Engineer: The target is the type 4 pilus major pilin from Klebsiella: MAASSFTISYSDVPNSVCIKLISAVESSFYNIYVSNQKGINGSGESAGKNYGTVVKQNGAGTDITLMTSTCNSGGQNNRIVFLAL

The starting binder is a nanobody, numbered sequentially along its chain: QVQLVESGGGSVQAGGSLRLSCAASGKTSDLKLMGWFRQAPGKEREGVAALLTFVGLPYYADSVKGRFTVSLDNAKNTVYLQMNSLKPEDTALYYCAASTRVRPRPRGGFEMDYWGQGTQVTVSA

Predicted complex (target, then binder):
Amino acid sequence: MAASSFTISYSDVPNSVCIKLISAVESSFYNIYVSNQKGINGSGESAGKNYGTVVKQNGAGTDITLMTSTCNSGGQNNRIVFLAL
Amino acid sequence: QVQLVESGGGSVQAGGSLRLSCAASGKTSDLKLMGWFRQAPGKEREGVAALLTFVGLPYYADSVKGRFTVSLDNAKNTVYLQMNSLKPEDTALYYCAASTRVRPRPRGGFEMDYWGQGTQVTVSA
């Protein structure tokens, strides 16, 4: 546990679920990323990887406009990565 | 306040299946998470599976992926854990848990506000 961060991820997330999920949980995570990258749902990866568009950065408030536009442009195929410290 | 009552534990041979149930009662409208933890003798309690109830997205520990399935019956406020292909190392006291917040734990799973009493699962070789 010397590593202080980890991720939780979901793929194939529709835009409405993308917005709803991030809005409901964003305060619990340090960074949140949205992309159309492929992957499996799960946990494990450390900070420092490129997970796509950063809609929440370094504990600051979620960029609602960016989140909404990014989730919408992803259609039914959003991948969301939540980074926790 | 939320009360959680587990059922469905028991003894089974390796390769068998069990289904755990957890009925939630009380002020359940604010719950965002329901899930399952387990604790084997001499080990720390670990997250097994959880469901983000408001969006229907599951979480599984790596050790149970593909074998366990978490699900929710919203009408009954009951979460289930279907456990297939059971192994002796799955032997543990299984706890239902729930939370109004989604806060991850560094070792996997989520922080939980409410806990059940636990139900024993024993898998013999």
């Amino acid at each position: 546990m010397a590593a202080s961060s980890f991720t939780i991820s979901y793929s194939d997330v529709p835009n409405s679920v993308c917005i709803k999920l991030i809005s409901a949980v964003e305060s619990s995570f340090y960074n949140i990323y949205v992309s159309n990258q492929k992957g499996i749902n799960g946990s494990g990866e450390s900070a420092g990887k490129n997970y796509g568009t950063v809609v929440k950065q370094n504990g600051a408030g979620t960029d609602i406009t960016l989140m909404t536009s990014t989730c919408n442009s992803g259609g039914q195929n959003n991948r969301i990565v939540f980074l926790a410290l | 306040q939320v009360q959680l009552v587990e059922s469905g534990g028991g003894s089974v041979q390796a390769g068998g299946s069990l289904r755990l149930s957890c009925a939630a009662s009380g002020k359940t409208s604010d719950l965002k998470l329901m899930g399952w933890f387990r604790q084997a003798p001499g080990k720390e309690r670990e997250g097994v599976a959880a469901l983000l109830t408001f969006v229907g997205l599951p979480y599984y520990a790596d050790s149970v992926k593909g074998r366990f399935t978490v699900s929710l019956d919203n009408a009954k406020n009951t979460v289930y854990l279907q456990m297939n292909s059971l192994k002796p190392e799955d032997t543990a006291l299984y706890y239902c848990a729930a939370s109004t917040r989604v806060r991850p734990r560094p070792r996997g799973g989520f922080e939980m506000d409410y806990w059940g009493q636990g139900t024993q699962v024993t898998v013999s070789a």

Where do they meet?

Analyst: The binder's CDR2 covers the target's strand residue Tyr10 and a helix carrying Val17, Lys20, Leu21, Ala24 and Val25. CDR3 reaches the target's Val25, Ser28, Phe6, Ile8, Phe29 and Ala84. All structures and binding effects here are computed, not measured.

Engineer: With the starting design as the reference, what does F54Y+R105Q do?

Analyst: It ranks far lower, with no reliable pose. In the reference, Phe54 rests on the target's Leu21, Ala24 and Val25, while Arg105 only grazes Phe6. A hydroxyl may be costly on that nonpolar patch, but the two substitutions can't be separated.

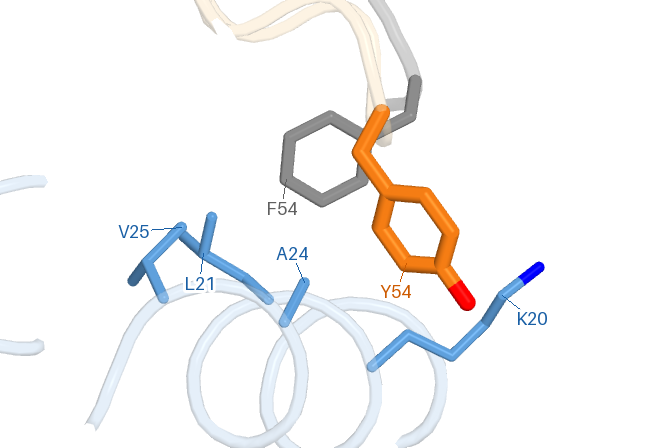
F54Y beside target Lys20, Leu21, Ala24 and Val25, with the old side chain gray, the new one orange and target residues blue. Here and below, any dashes link polar atoms that lie close in one sampled model; only those that persist from model to model count as bonds in the text.

Engineer: And L52W+R103K?

Analyst: Predicted affinity is higher, and this becomes the reference. Leu52 touched only the target's Tyr10. Trp52 hydrogen-bonds to it and reaches Leu21 and Val25, bridging strand and helix. Position 103 goes from brushing Ser28 to no lasting contact, so the larger ring is the likelier cause, though it isn't isolated. The binder's Lys32 also gains a hydrogen bond to the target's Ala24 backbone, while Phe54 loses one to Lys20.

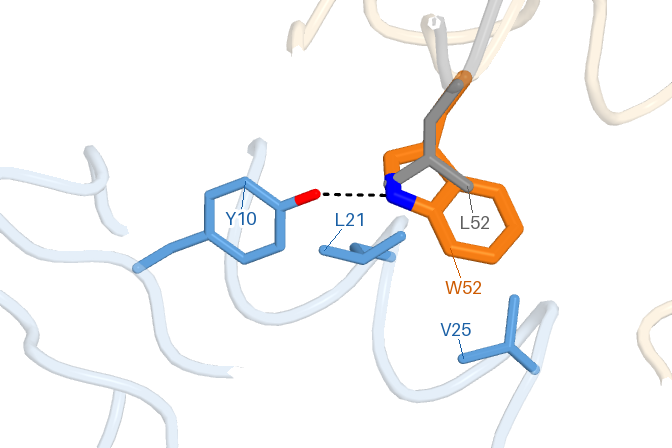
L52W with target Tyr10, Leu21 and Val25.

Engineer: What about Y59D+P104S+P106S+G108P?

Analyst: That ranks far lower and finds no dependable placement. Pro104 sat among the target's Phe6, Phe29 and Ala84, whereas the other three positions made only glancing contacts. Serine offers that cluster less nonpolar surface, and moving prolines around could reshape CDR3.

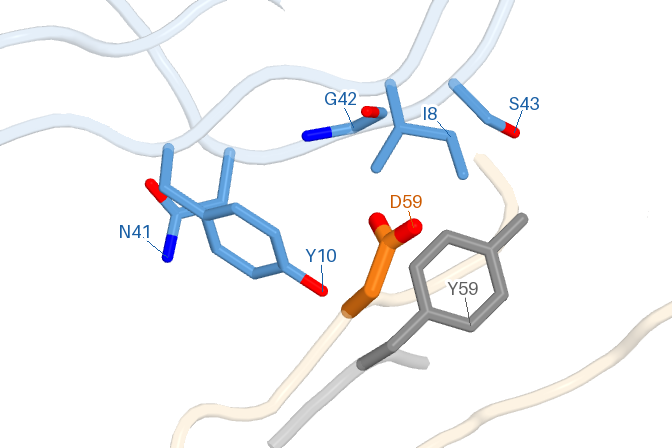
Y59D near target Ile8, Tyr10, Asn41 and Ser43.

Engineer: How does L57W fare alone?

Analyst: It ranks about level, so the reference stays. Leu57 met only the target's Tyr10, and tryptophan adds Asp12, Val13, Pro14 and Val17. However, the binder's Lys32 and Lys65 lose hydrogen bonds to the backbone of target Ala24 and Asn41, and Phe54 leaves Lys20. The gains and losses may cancel.

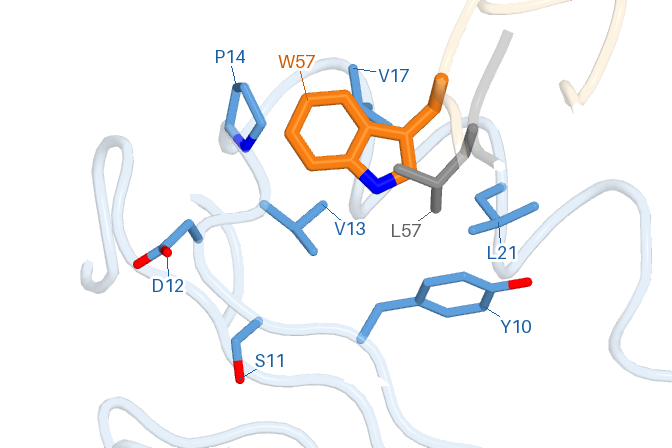
L57W with target Tyr10, Asp12, Val13, Pro14 and Val17.

Engineer: And P58R?

Analyst: Predicted affinity is lower. Pro58 skimmed the target's Tyr10, and Arg58 makes a backbone hydrogen bond to it. But the binder loses the Trp52 bond to Tyr10, the Lys32 bond to Ala24 and the Phe54 contact with Lys20. Trp52 now touches the target's Phe82, which suggests the loop has shifted unfavorably.

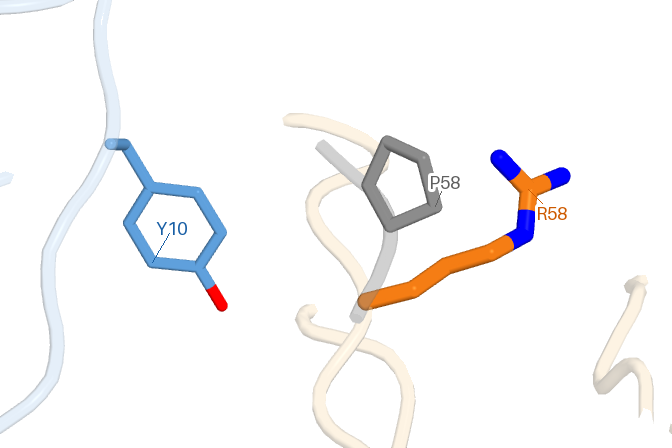
P58R beside target Tyr10.

Engineer: What happens with V55D+L57A+R105G+G108D?

Analyst: The variant ranks far lower, and its position is uncertain. Val55 lay against the target's Val17 and Lys20, and Leu57 against Tyr10. Aspartate brings charge beside a nonpolar residue and alanine shortens the reach, either of which could hurt. Positions 105 and 108 hardly met the target, but might affect loop shape.

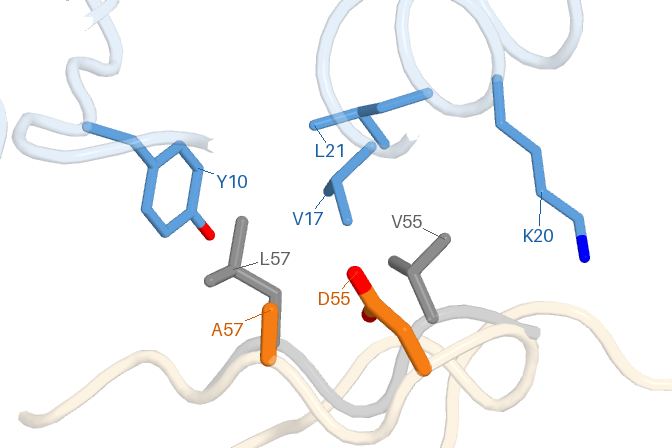
V55D and L57A laid onto the earlier design's pose, with target Tyr10, Val17, Lys20 and Leu21.

Engineer: And F54W+V102P+R105Y+F110Y?

Analyst: It ranks far lower, without a credible complex. Val102 touched the target's Val25, Ser28 and Phe29, with a backbone hydrogen bond to Ser28. Proline has no amide hydrogen and could disrupt that arrangement. Phe54 on the helix and Phe110 against the target's Ile8 and Phe29 also become larger and more polar, so blame is unclear.

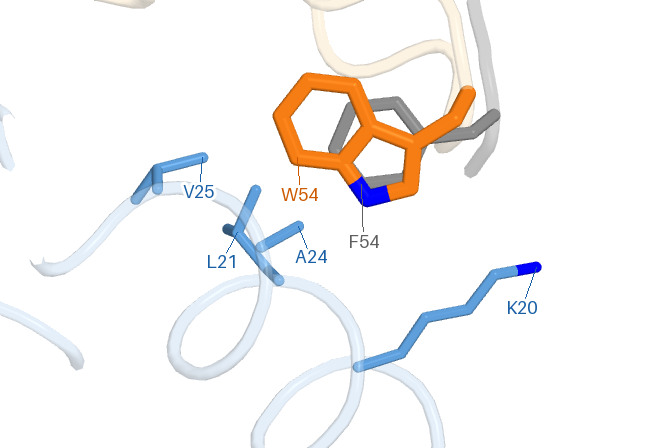
F54W with target Lys20, Leu21, Ala24 and Val25.

Engineer: What about Y59R+R105E+G108R+G109K?

Analyst: This ranks far lower, with no trustworthy pose. All four original residues were peripheral, with Tyr59 near the target's Tyr10 and Ser43 and the others near Phe6. Lost contacts explain little, but charge beside aromatic surface or the removal of two flexible glycines could matter.

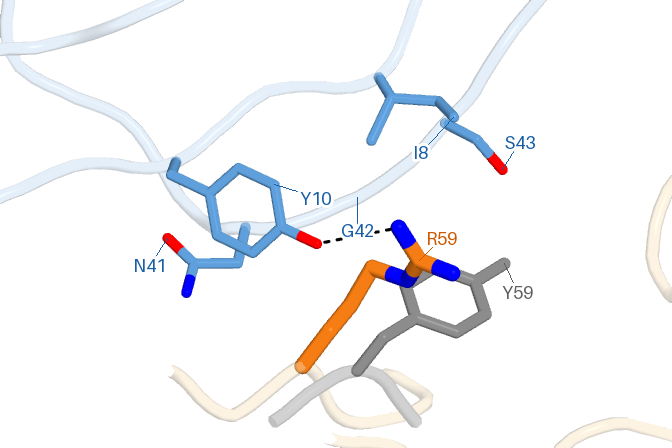
Y59R near target Ile8, Tyr10, Asn41 and Ser43.

Engineer: And G108Y?

Analyst: It ranks higher and becomes the reference. Gly108 brushed the target's Phe6, Tyr108 has no persistent target contact, and the binder's Lys32 loses its bond to Ala24. The contacts don't explain the gain, though tyrosine might steady CDR3.

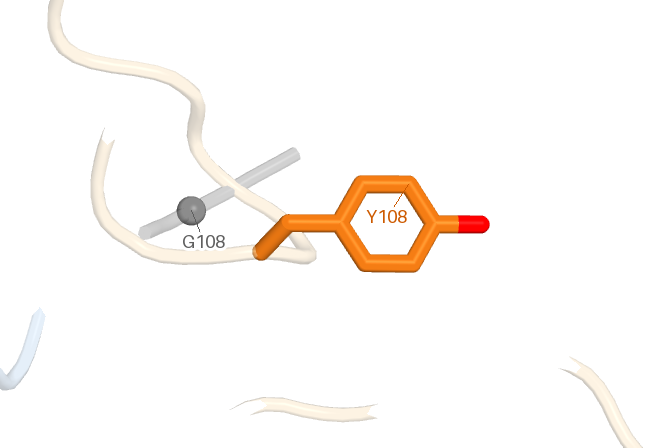
G108Y, with the old binder laid onto the new pose and no target residue close enough to draw.

Engineer: What does W52Y+Y59I+R105I+G109W give?

Analyst: Predicted affinity is far lower. Tyr52 still meets the target's Tyr10, Leu21 and Val25, but lacks tryptophan's hydrogen bond to Tyr10. Ile59 keeps that position's Tyr10 contact, while 105 and 109 remain marginal. The missing bond may contribute, though it isn't isolated.

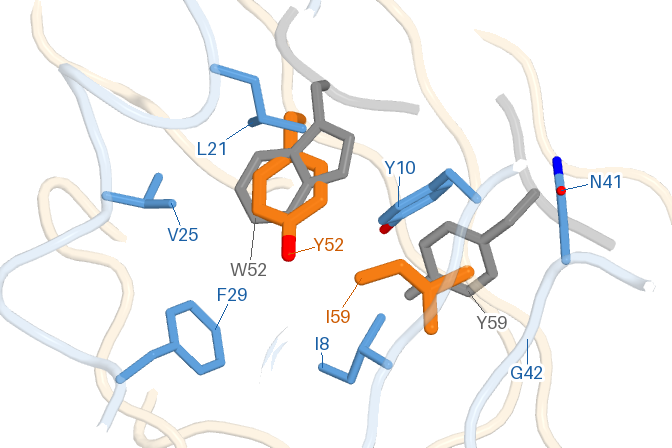
W52Y and Y59I with target Tyr10, Leu21, Val25 and neighbors.

Engineer: And V55E+R105F?

Analyst: It ranks far lower, and no convincing pose emerges. Glutamate might seem a partner for the target's Lys20, but Val55 also covered Val17. As with aspartate, charge may fit poorly there, although both variants also replace the binder's Arg105, beside the target's Phe6.

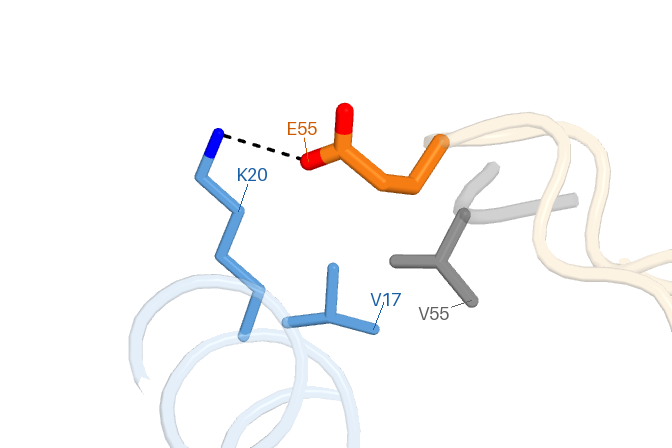
V55E beside target Val17 and Lys20.

Engineer: How about Y59E+F110M?

Analyst: Predicted affinity is far lower. Yet Glu59 keeps contact with the target's Tyr10 and adds a hydrogen bond, and Met110 meets Ile8 as phenylalanine did. The contacts don't account for the drop. Perhaps flat, rigid rings cover these surfaces better than flexible chains.

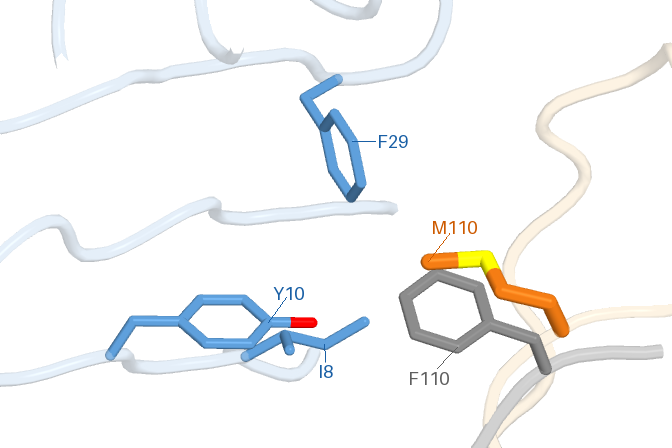
F110M with target Ile8, Tyr10 and Phe29.

Engineer: And F54Y+V55I?

Analyst: The pair ranks far lower, with no reliable placement. Phe54 touched the target's Lys20, Leu21 and Ala24, and Val55 touched Val17 and Lys20. Both substitutions add bulk against the helix, which may leave little room. Tyr54 has now featured in two large drops, but never alone.

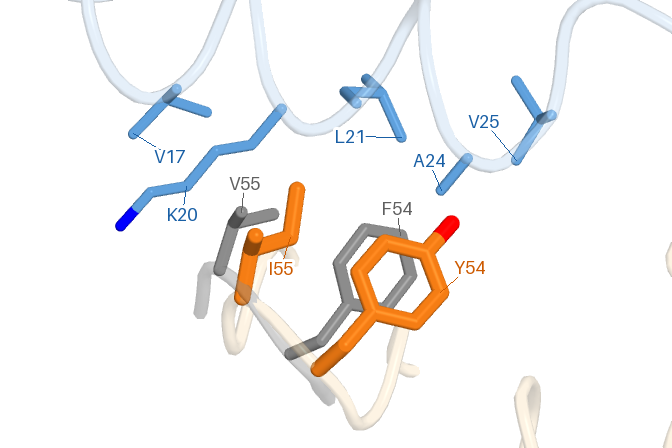
F54Y and V55I along target Val17, Lys20, Leu21, Ala24 and Val25.

Engineer: What about L57W+P58G+R101T+P106K?

Analyst: It ranks higher and is the new reference. Trp57 extends from the target's Tyr10 to Val13, Pro14 and Val17. Lys106 keeps proline's contact with Phe6 and adds a backbone hydrogen bond to Ser43. Gly58 gives up a faint touch on Asn41, and position 101 stays out of steady contact. L57W alone was neutral in an earlier reference, so it may need company, perhaps the flexibility of Gly58.

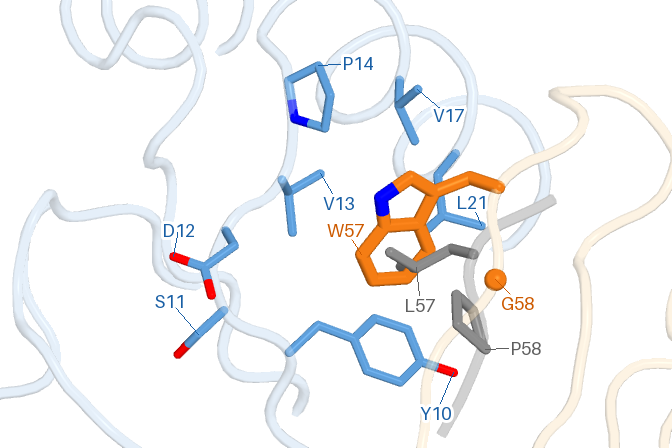
L57W and P58G with target Tyr10, Val13, Pro14 and Val17.

Engineer: And F54M?

Analyst: Predicted affinity is about unchanged, and the reference stays. Phe54 met the target's Leu21 and Ala24, while methionine keeps only Ala24. A nonpolar side chain of similar size apparently suffices without a ring.

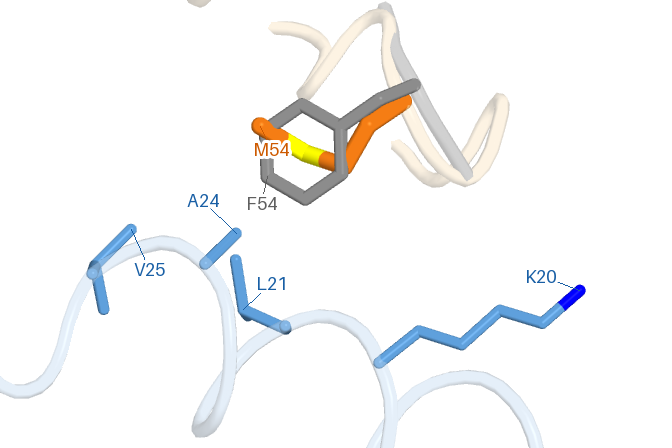
F54M with target Lys20, Leu21, Ala24 and Val25.

Engineer: What does W52L+V102A+P104I+G109E do?

Analyst: It ranks far lower, leaving the pose unresolved. Leucine cannot make the Trp52 side-chain bond to the target's Tyr10, and alanine offers Val25 and Ser28 less surface than Val102. Isoleucine removes the Pro104 ring from the Phe6, Phe29 and Ala84 cluster, and glutamate adds charge near Ile8. The starting design docked with Leu52, so that reversal probably isn't the whole cause.

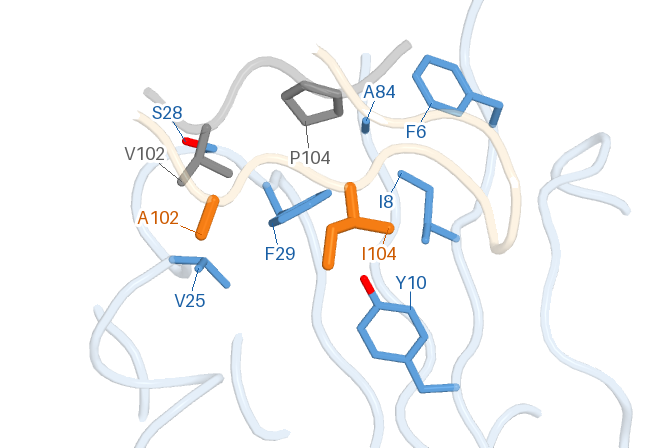
P104I and V102A laid onto the earlier design's pose, with target Phe6, Val25, Ser28, Phe29 and Ala84.

Engineer: And V55W+P104W?

Analyst: That ranks far lower, without a believable pose. Val55 fitted against the target's Val17 and Lys20, and Pro104 among Phe6, Ser28, Phe29 and Ala84. Tryptophan may crowd either site. Smaller and larger replacements for Pro104 have all accompanied large drops, so its shape and backbone constraint may matter more than hydrophobicity alone.

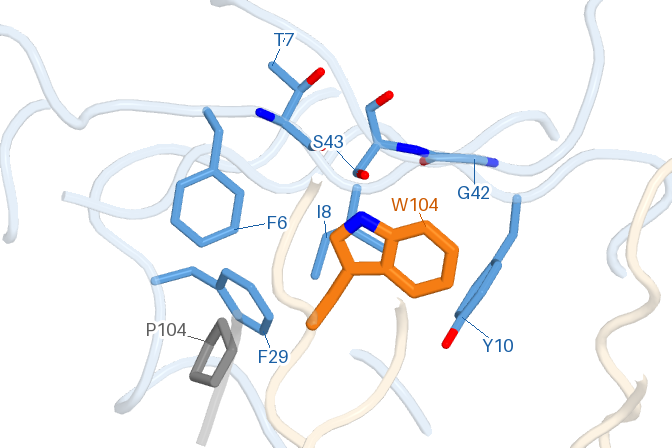
P104W laid onto the earlier design's pose, near target Phe6, Ile8 and Phe29.

Engineer: Which design comes out best overall?

Analyst: The one carrying L52W+L57W+P58G+R101T+R103K+P106K+G108Y, which ranks far higher than the start and has a confidently predicted interface: QVQLVESGGGSVQAGGSLRLSCAASGKTSDLKLMGWFRQAPGKEREGVAALWTFVGWGYYADSVKGRFTVSLDNAKNTVYLQMNSLKPEDTALYYCAASTTVKPRKRYGFEMDYWGQGTQVTVSA

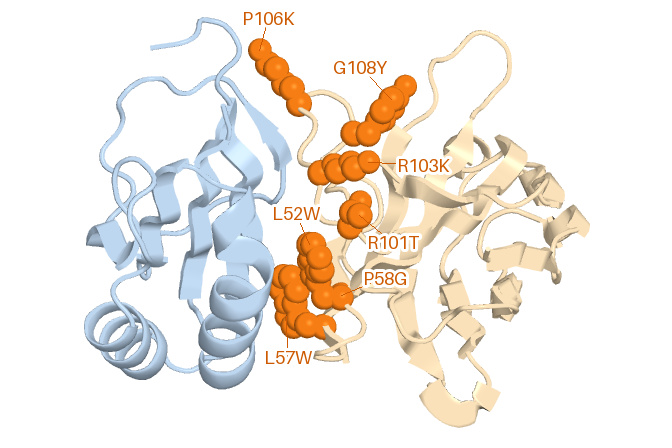
The final complex, with the target pale blue, the binder pale orange and side chains that differ from the start as orange spheres.

Engineer: So what does this target want from a binder?

Analyst: The predictions favor a largely nonpolar surface spanning strand and helix. In CDR2, Trp52 hydrogen-bonds to the target's Tyr10 and covers Leu21 and Val25, while Trp57 and Tyr59 also meet Tyr10. Against the helix, they favor phenylalanine or methionine at 54 and a compact valine at 55.

In CDR3, they favor Val102 with its backbone bond to the target's Ser28, Pro104 among Phe6, Phe29 and Ala84, and Phe110 against Ile8 and Phe29. Tyr108 helps without steady contact. Polar links sit around the rim, including the binder's Lys106 with target Ser43 and a salt bridge from framework Lys65 to Asp12.

They argue against arginine at 58 and, less certainly because those substitutions came in groups, against charge at 55 or 59, extra bulk at 54 or 55, and replacing Pro104. Every variant that replaces Arg105 also ranks far lower, so even a marginal contact may not be free to change.